How does an antibody grip a surface that mixes basic and acidic side chains with exposed backbone and an oily chain end? Charges need partners, backbone needs hydrogen bonds, and nonpolar groups need cover, all within a small area. That is the problem posed by this site on the soluble ligand binding domain-containing protein of Coraliomargarita sinensis.

Target sequence: MVTVLGHGVVEGKEGHYYFKTGYTLRQLLTDGTVELIKYPARVIRIQRESDKKKIISVDRKKLIEDPNIDGFTLKEGDIIYITEPFL

Starting antibody Fv: VH: EVQLVESGGGVVQPGGSLRLSCVASGFISKDSRSNWVRQAPGKGLEWVAFVRHDTNRKYYAESVRGRFTISRDDSKNTVFLQMDSLRPEDTAIYYCAKTEYDDDDDGEEHRSNHWGQGTLVTVSS VL: QSALTQPASVSGSPGQSITISCTGTTSDVGDLDEVSWYQQHPGKAPKAIIFDTDERPSGISNRFSGSKFGNTASLTISGLQAEDEADYYCAATDLIQQPLFGGGTKVTVL

The two are predicted to dock like this:
Amino acid sequence: MVTVLGHGVVEGKEGHYYFKTGYTLRQLLTDGTVELIKYPARVIRIQRESDKKKIISVDRKKLIEDPNIDGFTLKEGDIIYITEPFL
Amino acid sequence: EVQLVESGGGVVQPGGSLRLSCVASGFISKDSRSNWVRQAPGKGLEWVAFVRHDTNRKYYAESVRGRFTISRDDSKNTVFLQMDSLRPEDTAIYYCAKTEYDDDDDGEEHRSNHWGQGTLVTVSS
Amino acid sequence: QSALTQPASVSGSPGQSITISCTGTTSDVGDLDEVSWYQQHPGKAPKAIIFDTDERPSGISNRFSGSKFGNTASLTISGLQAEDEADYYCAATDLIQQPLFGGGTKVTVL
Repeated sequence: MVTVLGHGVVEGKEGHYYFKTGYTLRQLLTDGTVELIKYPARVIRIQRESDKKKIISVDRKKLIEDPNIDGFTLKEGDIIYITEPFL
Repeated sequence: EVQLVESGGGVVQPGGSLRLSCVASGFISKDSRSNWVRQAPGKGLEWVAFVRHDTNRKYYAESVRGRFTISRDDSKNTVFLQMDSLRPEDTAIYYCAKTEYDDDDDGEEHRSNHWGQGTLVTVSS
Repeated sequence: QSALTQPASVSGSPGQSITISCTGTTSDVGDLDEVSWYQQHPGKAPKAIIFDTDERPSGISNRFSGSKFGNTASLTISGLQAEDEADYYCAATDLIQQPLFGGGTKVTVL
């Protein structure tokens, strides 16, 4: 189970998402599981339960568009922040 | 060329109200996002409020939550900031800023950012 | 609860390159989000010069470039010119979606 939060997620769609071992962030963003606003922030930030002090940054556009970029394997307890660009 | 013009600033006593307007001219994308940003005399920039035009989803800085309301009239290409229960610390130049998004023929996302000239709000006894 | 720290001032001679830093406070939450940079001449409205850490809006000179490493974003102005003398603000969002501006950096051209 991972948690997806932030104003880059369509209102009412923030929350917990269940997944199979080996599921990736690329899959989460592209298979219709998570519903995003139009033009969300370029950087997705992930907090891992194993090291809550470190925030992992992933370029959403590169992740989706470049197959040579690692898909970013999700782990139990990951908190995924998808934000809205304000300015 | 997009141009933004703020109006409605003035001098008001603490506890008073003002309504700021931001009128856009020129082409505005349907995917517009509008912000109010203020700057106290001799100070830096402070974000105040946001509205996303497609969904009307709104956000406010904690310092103004419950006192200020952002709104829109699309027929007049206008964004408003209703300011109630004004305090001396709300004294600032208030800028309206719009971010526009489009995709060109190449599929590349393009962003543009437009600011008005600002309107002065002074809250004093 | 992040703050964005910028130097109060930076100076350079015409033709030189200067760099302005923007550092987030990470005691609780980690790396900076996407950073935007705004130029403000005295008495004028701000103008966006960098989006998404390193992208220039249309009409912005390629003398302006942005980068990010860890929790610090940088704006570099190459070929410094008199008209570059202005205040420069970085902006980013924190994880709770509060847009923040840095305190601003005054650039002086000597």

Every structure and binding outcome here comes from computation, not measurement. Residues are numbered sequentially along each chain, not by an antibody scheme. Each variant is built on and compared with the baseline, the best design so far, which is initially the starting Fv.

What happens with heavy-chain R to K at position 52 and light-chain P to F at position 99?

Prediction: The variant is predicted to bind worse. In CDR-H2, R52 touches target I37, hydrogen-bonds to the K38 backbone and forms a salt bridge with E84. Lysine keeps only the E84 interaction, perhaps because it lacks arginine's broad, branched tip. In CDR-L3, F99 adds target L87 to proline's F86 contact, but light-chain F101 loses L87.

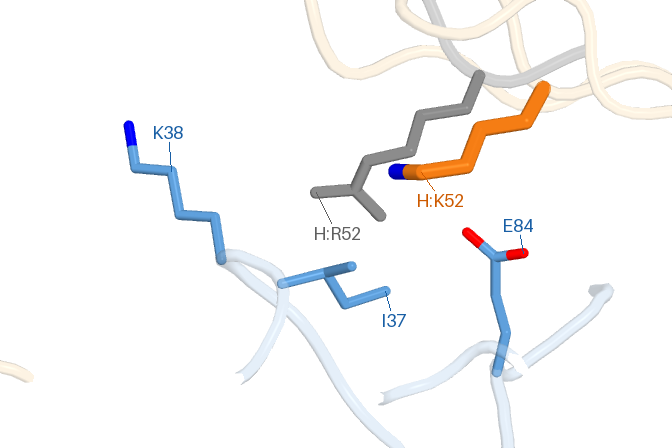
Heavy-chain R to K at position 52 near target I37, K38 and E84, with the old side chain gray, the new orange and the target blue. In every panel, a dashed line is a polar contact in that particular model; the discussion ignores those that don't recur across predictions.

How about heavy-chain R to Y at position 57 and T to K at position 99, with light-chain E to L at position 55?

Prediction: The modelled interface deteriorates. Y57 rests on target H7, giving up arginine's contacts with the V9 backbone and E11. Uncharged L55 cannot keep glutamate's salt bridge to target R42. K99 gains a hydrogen bond to the target's P85 backbone, which seems insufficient compensation.

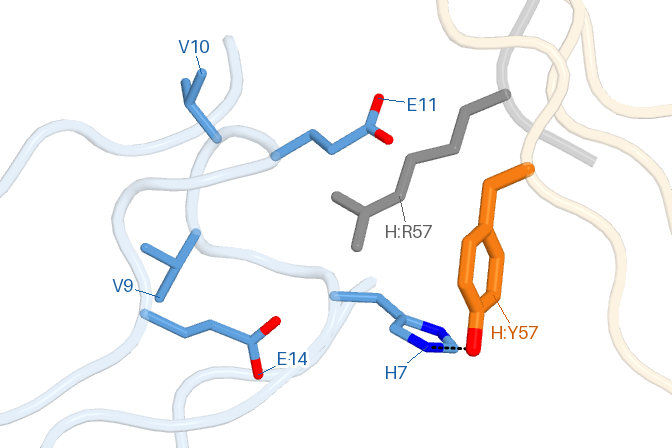
Heavy-chain R to Y at position 57, with target H7, V9 and E11.

What follows from heavy-chain N to I at position 35, A to I at position 97 and E to V at position 109?

Prediction: These substitutions are predicted to be tolerated, without displacing the baseline. I35 still touches target L87 but cannot make asparagine's hydrogen bond to the F86 backbone. I97 reaches L87 better than alanine, and V109 retains the contact with target Y39. Added nonpolar contact may offset the lost bond.

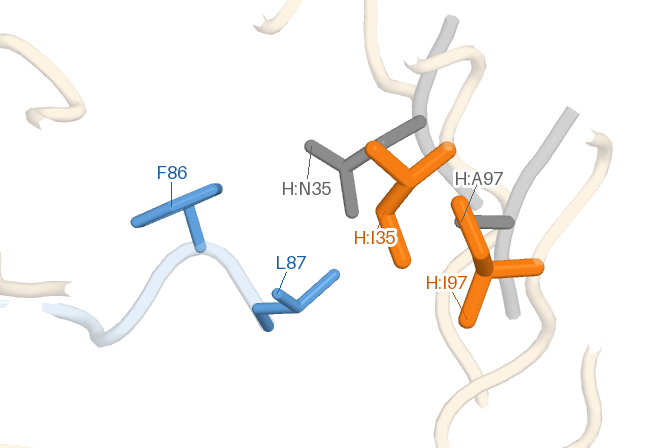
Heavy-chain N to I at position 35 and A to I at position 97, beside target F86 and L87.

Does anything shift with light-chain L to Y at position 95 and P to E at position 99?

Prediction: Affinity is expected to stay about level. Y95 keeps leucine's contact with target Y81 but not with R45. E99 lies against target F86 and now L87. The contacts do not explain why a charge is accepted beside such oily residues.

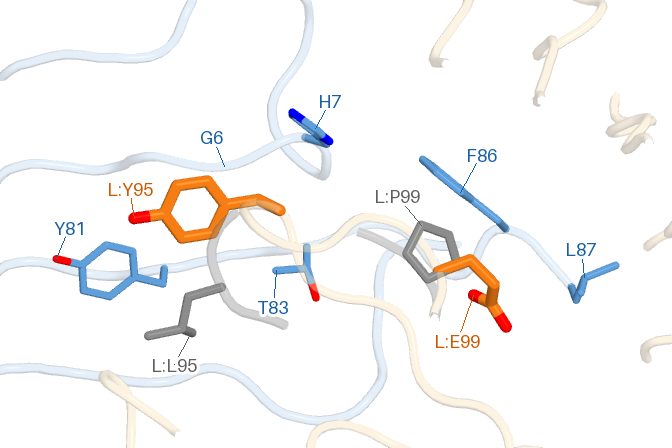
Light-chain L to Y at position 95 and P to E at position 99 near target Y81, F86 and L87, the old binder overlaid on the new pose.

What of heavy-chain N to S at position 35 with light-chain T to D at position 93?

Prediction: The modelled interface is about as good as before. Serine's hydroxyl preserves the hydrogen bond to the target's F86 backbone, though the smaller residue loses L87. D93 drops the backbone hydrogen bond that T93 makes to target R45 and only grazes the surface. Neither lost contact appears essential.

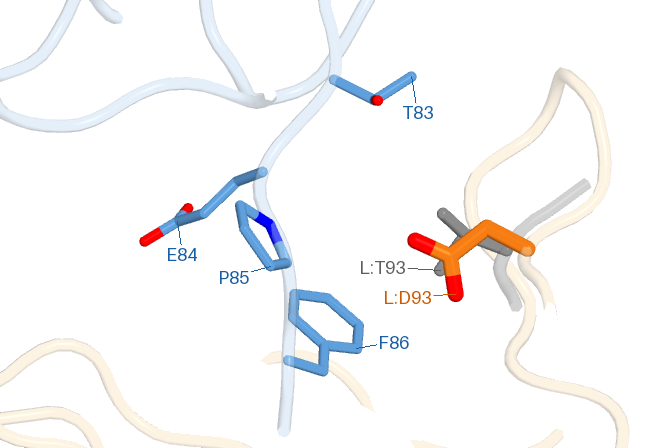
Light-chain T to D at position 93, with target T83 through F86.

How do heavy-chain D to Y at position 31 and light-chain G to K at position 30 fare?

Prediction: Little change in affinity is expected. In CDR-H1, Y31 lies against target K38 and Y39 as aspartate does, without the K38 salt bridge. K30 merely brushes target K53, and light-chain D33 loses its salt bridge to R45. Such ion pairs may be worth little where water competes for them.

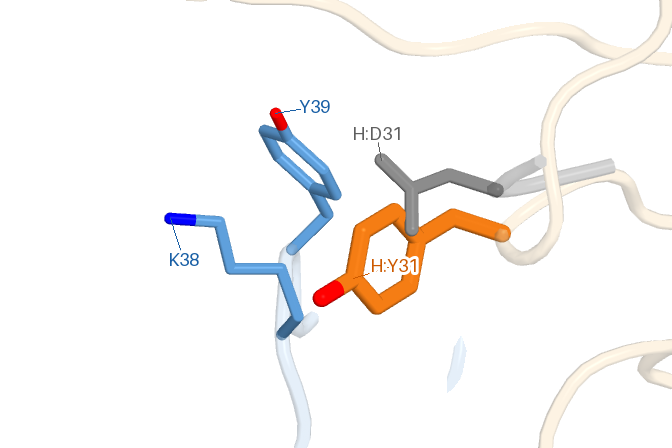
Heavy-chain D to Y at position 31, beside target K38 and Y39.

What comes of heavy-chain Y to L at position 101 and D to P at position 105, plus light-chain P to F at position 99?

Prediction: The set is predicted to be tolerated, with no gain. In CDR-H3, leucine takes over tyrosine's contact with target Y39, suggesting that a ring is optional, and position 105 makes no steady contact either way. F99 meets target F86 as proline does. Its acceptance here casts suspicion on K52 in the first variant, without proving the case.

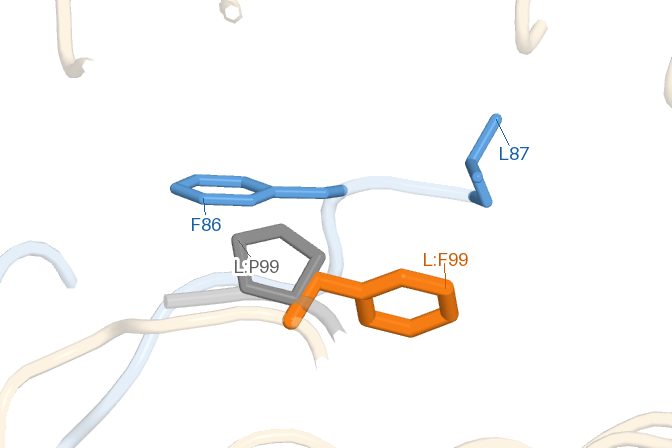
Light-chain P to F at position 99, with target F86 and L87.

What about heavy-chain R to H at position 33, with light-chain D to N at position 31 and L to I at position 95?

Prediction: The variant is predicted to bind about equally well. R33 bonds to the target's K38 and Y39 backbone and pairs with E84, whereas the shorter histidine settles on P85 and F86 and bonds to the L87 backbone. N31 trades a bond to target R45 for bonds to I55 and S57, and I95 keeps Y81 while exchanging R45 for I55. These trades seem to balance, even though heavy-chain R52 also loses its K38 and E84 bonds.

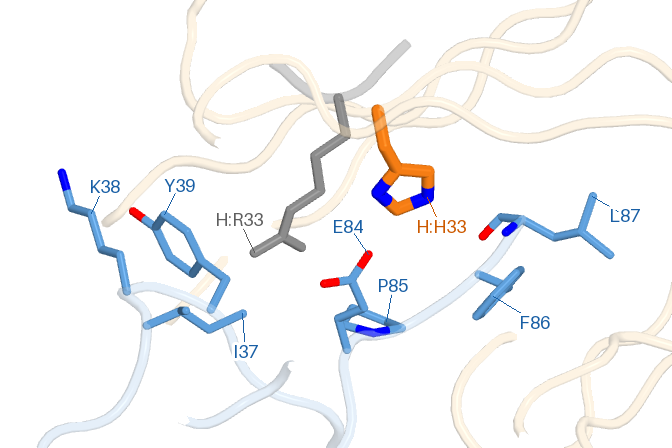
Heavy-chain R to H at position 33, amid target K38, Y39 and E84 through L87.

And heavy-chain R to Y at position 52 with light-chain S to V at position 36?

Prediction: This pair is expected to reduce affinity. Y52 touches target E84 without a charge to pair with it, and the I37 and K38 contacts vanish. V36 newly reaches target L87. Both replacements of R52 accompany a decline, hinting that arginine suits this spot, though neither is tested alone.

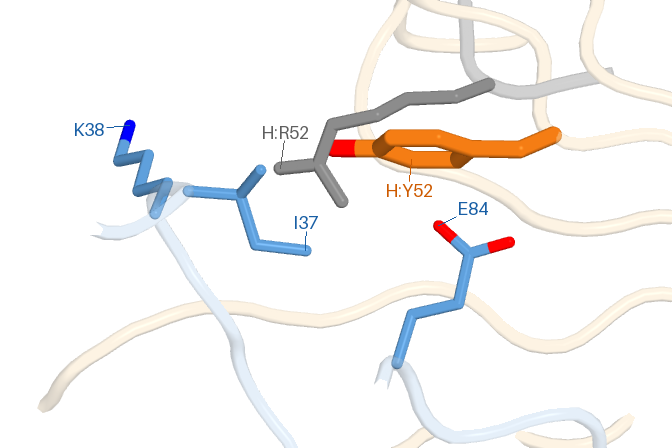
Heavy-chain R to Y at position 52, with target I37, K38 and E84.

What results from light-chain V to T at position 29, E to D at position 34 and T to Q at position 93?

Prediction: The modelled interface improves, and this variant becomes the baseline. In CDR-L1, D34 keeps glutamate's contact with target V43, adds a hydrogen bond to its backbone and touches R42. In CDR-L3, where threonine bonds only to target R45, the longer Q93 bonds to the E84 and F86 backbone and lies against P85 and F86. Position 29 still only grazes target I55. Satisfying exposed backbone is a plausible cause, but the three substitutions share the credit.

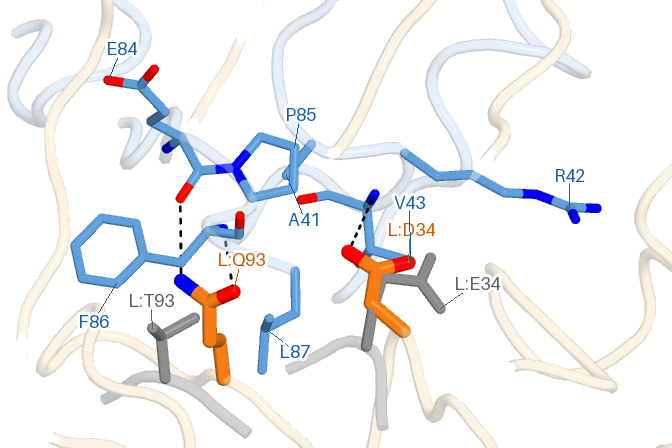
Light-chain T to Q at position 93 and E to D at position 34, with target R42, V43 and E84 through F86.

What is the effect of heavy-chain T to L at position 99 with light-chain T to V at position 29?

Prediction: Both together are predicted to be tolerated, and the baseline stands. L99 lies against target P85, F86 and L87, a nonpolar stretch that threonine scarcely reaches. V29 makes a backbone hydrogen bond to target R45. The contacts do not reveal why these additions bring no gain.

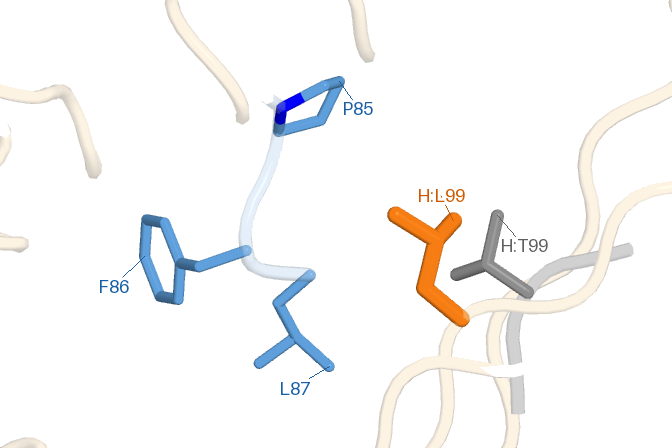
Heavy-chain T to L at position 99, beside target P85, F86 and L87.

How does the model treat heavy-chain R to H at position 33 and T to G at position 55, with light-chain Q to D at position 97?

Prediction: Expected affinity hardly moves. H33 again leaves target K38, Y39 and E84, this time bonding to the P85 and F86 backbone. Position 55 has no steady contact before or after. The shorter D97 loses glutamine's hold on target H7 and T83, a loss the new histidine contacts may offset.

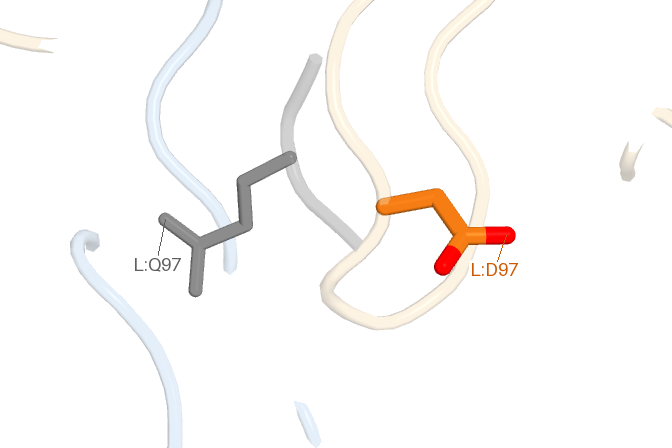
Light-chain Q to D at position 97, the old binder overlaid on the new pose, with no target residue near enough to draw.

What do heavy-chain N to T at position 35 and F to Y at position 50 do?

Prediction: The modelled interface holds steady. T35 reproduces asparagine's contacts with target F86 and L87. Y50 keeps the ring against target E84 and F86, while its hydroxyl bonds to H7 and E84. Heavy-chain R33 meanwhile loses its bonds to the K38 and Y39 backbone, possibly cancelling the benefit.

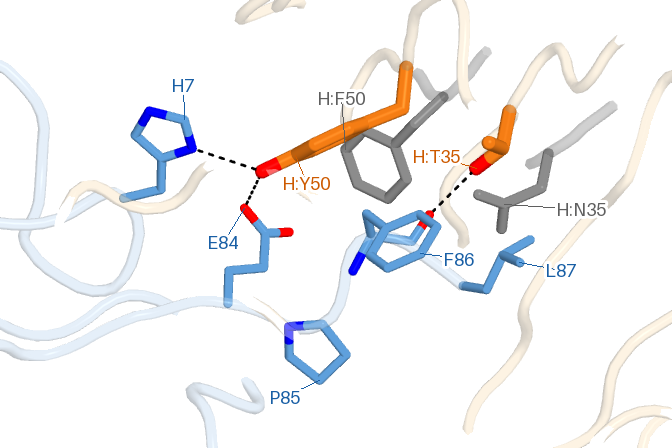
Heavy-chain F to Y at position 50 and N to T at position 35, with target H7, E84, F86 and L87.

What about heavy-chain R to Q at position 57, with light-chain D to E at position 31 and L to D at position 95?

Prediction: The combination is predicted to be damaging. Q57 loses the bond to the target's V9 backbone and hardly reaches E11. D95 abandons target R45 and Y81, perhaps because a short, charged group cannot cover Y81 as leucine, isoleucine and tyrosine do. E31 gains target S57, but light-chain D33 loses it and D34 lets go of V43.

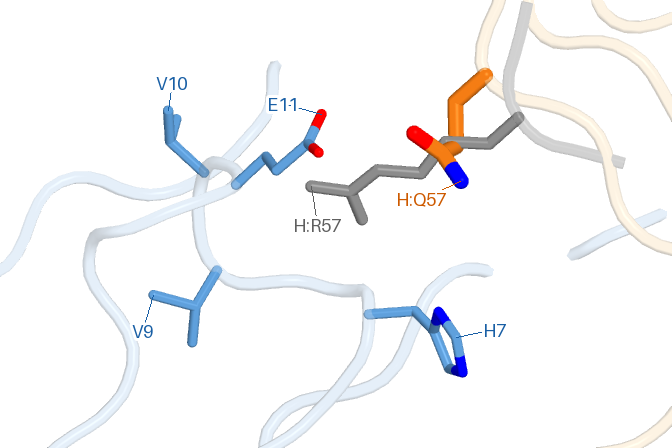
Heavy-chain R to Q at position 57, with target H7, V9 and E11.

What happens with heavy-chain T to L at position 99 and light-chain P to V at position 99?

Prediction: The pair is predicted to be advantageous and joins the baseline. Leucine again covers target P85, F86 and L87, while valine keeps proline's F86 contact. Elsewhere, heavy-chain R57 engages target H7, and D103 takes over the K38 salt bridge from D31. Burying the oily chain end probably helps, but L99 brings no gain in its earlier pairing, so it cannot take sole credit.

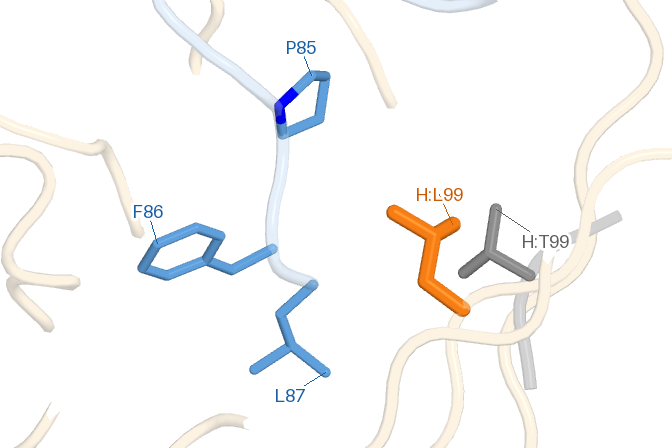
Heavy-chain T to L at position 99, with target P85, F86 and L87.

How do heavy-chain D to Y at position 31 and light-chain D to N at position 31 compare?

Prediction: The variant is predicted to bind much like the baseline, which is retained. Both aspartates now only skim the target. Y31 reaches target K38 and Y39, and N31 bonds to S57 and the I55 backbone. Heavy-chain R33 and R52 sit less closely against target E84, which may offset these additions.

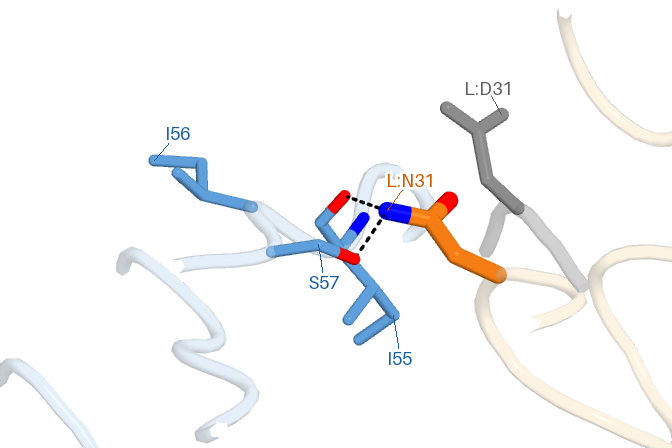
Light-chain D to N at position 31, beside target I55, I56 and S57.

What follows from light-chain T to V at position 29 and V to Y at position 99?

Prediction: These substitutions are expected to reduce affinity. V29 loses threonine's faint contact with target K53 and I55. Y99 adds target L87 to valine's F86 contact, but nearby light-chain Q97 loses T83 and its bonds to the H7 and E84 backbone. The ring may disturb this loop, although phenylalanine is tolerated here in one earlier variant, so bulk alone is an uncertain explanation.

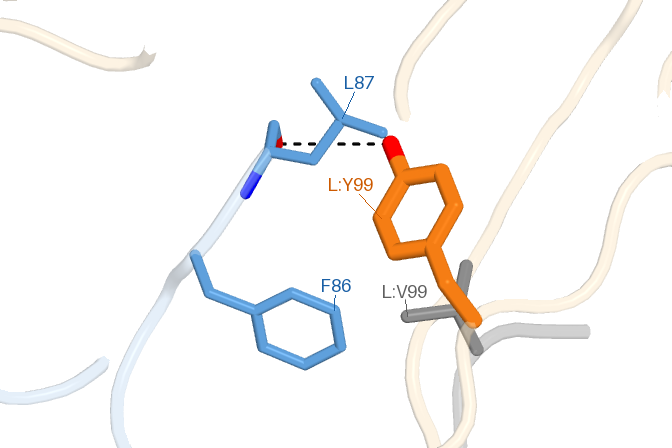
Light-chain V to Y at position 99, with target F86 and L87.

The best design overall carries heavy-chain L99 and light-chain T29, D34, Q93 and V99. It is predicted to bind far better than the start, with a confidently modelled interface.

Final sequence: VH: EVQLVESGGGVVQPGGSLRLSCVASGFISKDSRSNWVRQAPGKGLEWVAFVRHDTNRKYYAESVRGRFTISRDDSKNTVFLQMDSLRPEDTAIYYCAKLEYDDDDDGEEHRSNHWGQGTLVTVSS VL: QSALTQPASVSGSPGQSITISCTGTTSDTGDLDDVSWYQQHPGKAPKAIIFDTDERPSGISNRFSGSKFGNTASLTISGLQAEDEADYYCAAQDLIQQVLFGGGTKVTVL

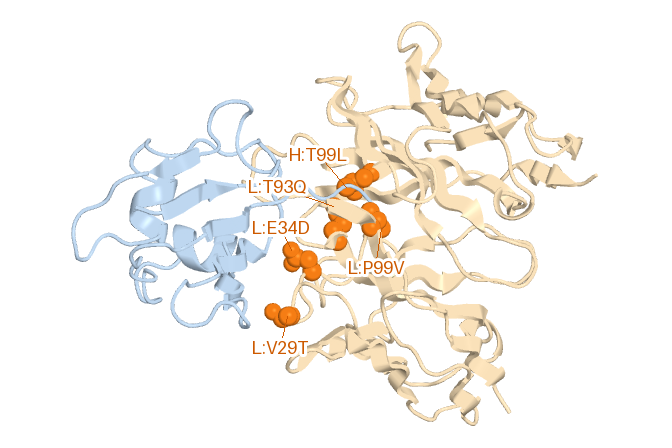
The final complex, with the target pale blue, the binder pale orange and side chains that differ from the start as orange spheres.

What does this target want from a binder? The predictions favor nonpolar cover for its P85, F86 and L87, supplied by heavy-chain W47, F50, Y59, L99 and W115 and light-chain V99. They favor polar side chains that reach exposed target backbone: light-chain Q93 at E84 and F86, and D34 at V43. Around this core, heavy-chain R33 and R52 pair with target E84, heavy-chain R57 meets H7, light-chain D54 and E55 pair with R42, and light-chain L95 covers Y81. Heavy-chain positions 31, 33 and 35 appear more forgiving.

The predictions argue against replacing heavy-chain R52 or R57, removing the acid at light-chain 55, or placing aspartate at light-chain 95 or tyrosine at light-chain 99. Each warning rests on combined substitutions and remains an inference. Extra contacts alone do not reliably improve predicted binding, since a gain at one position often comes with a loss at another.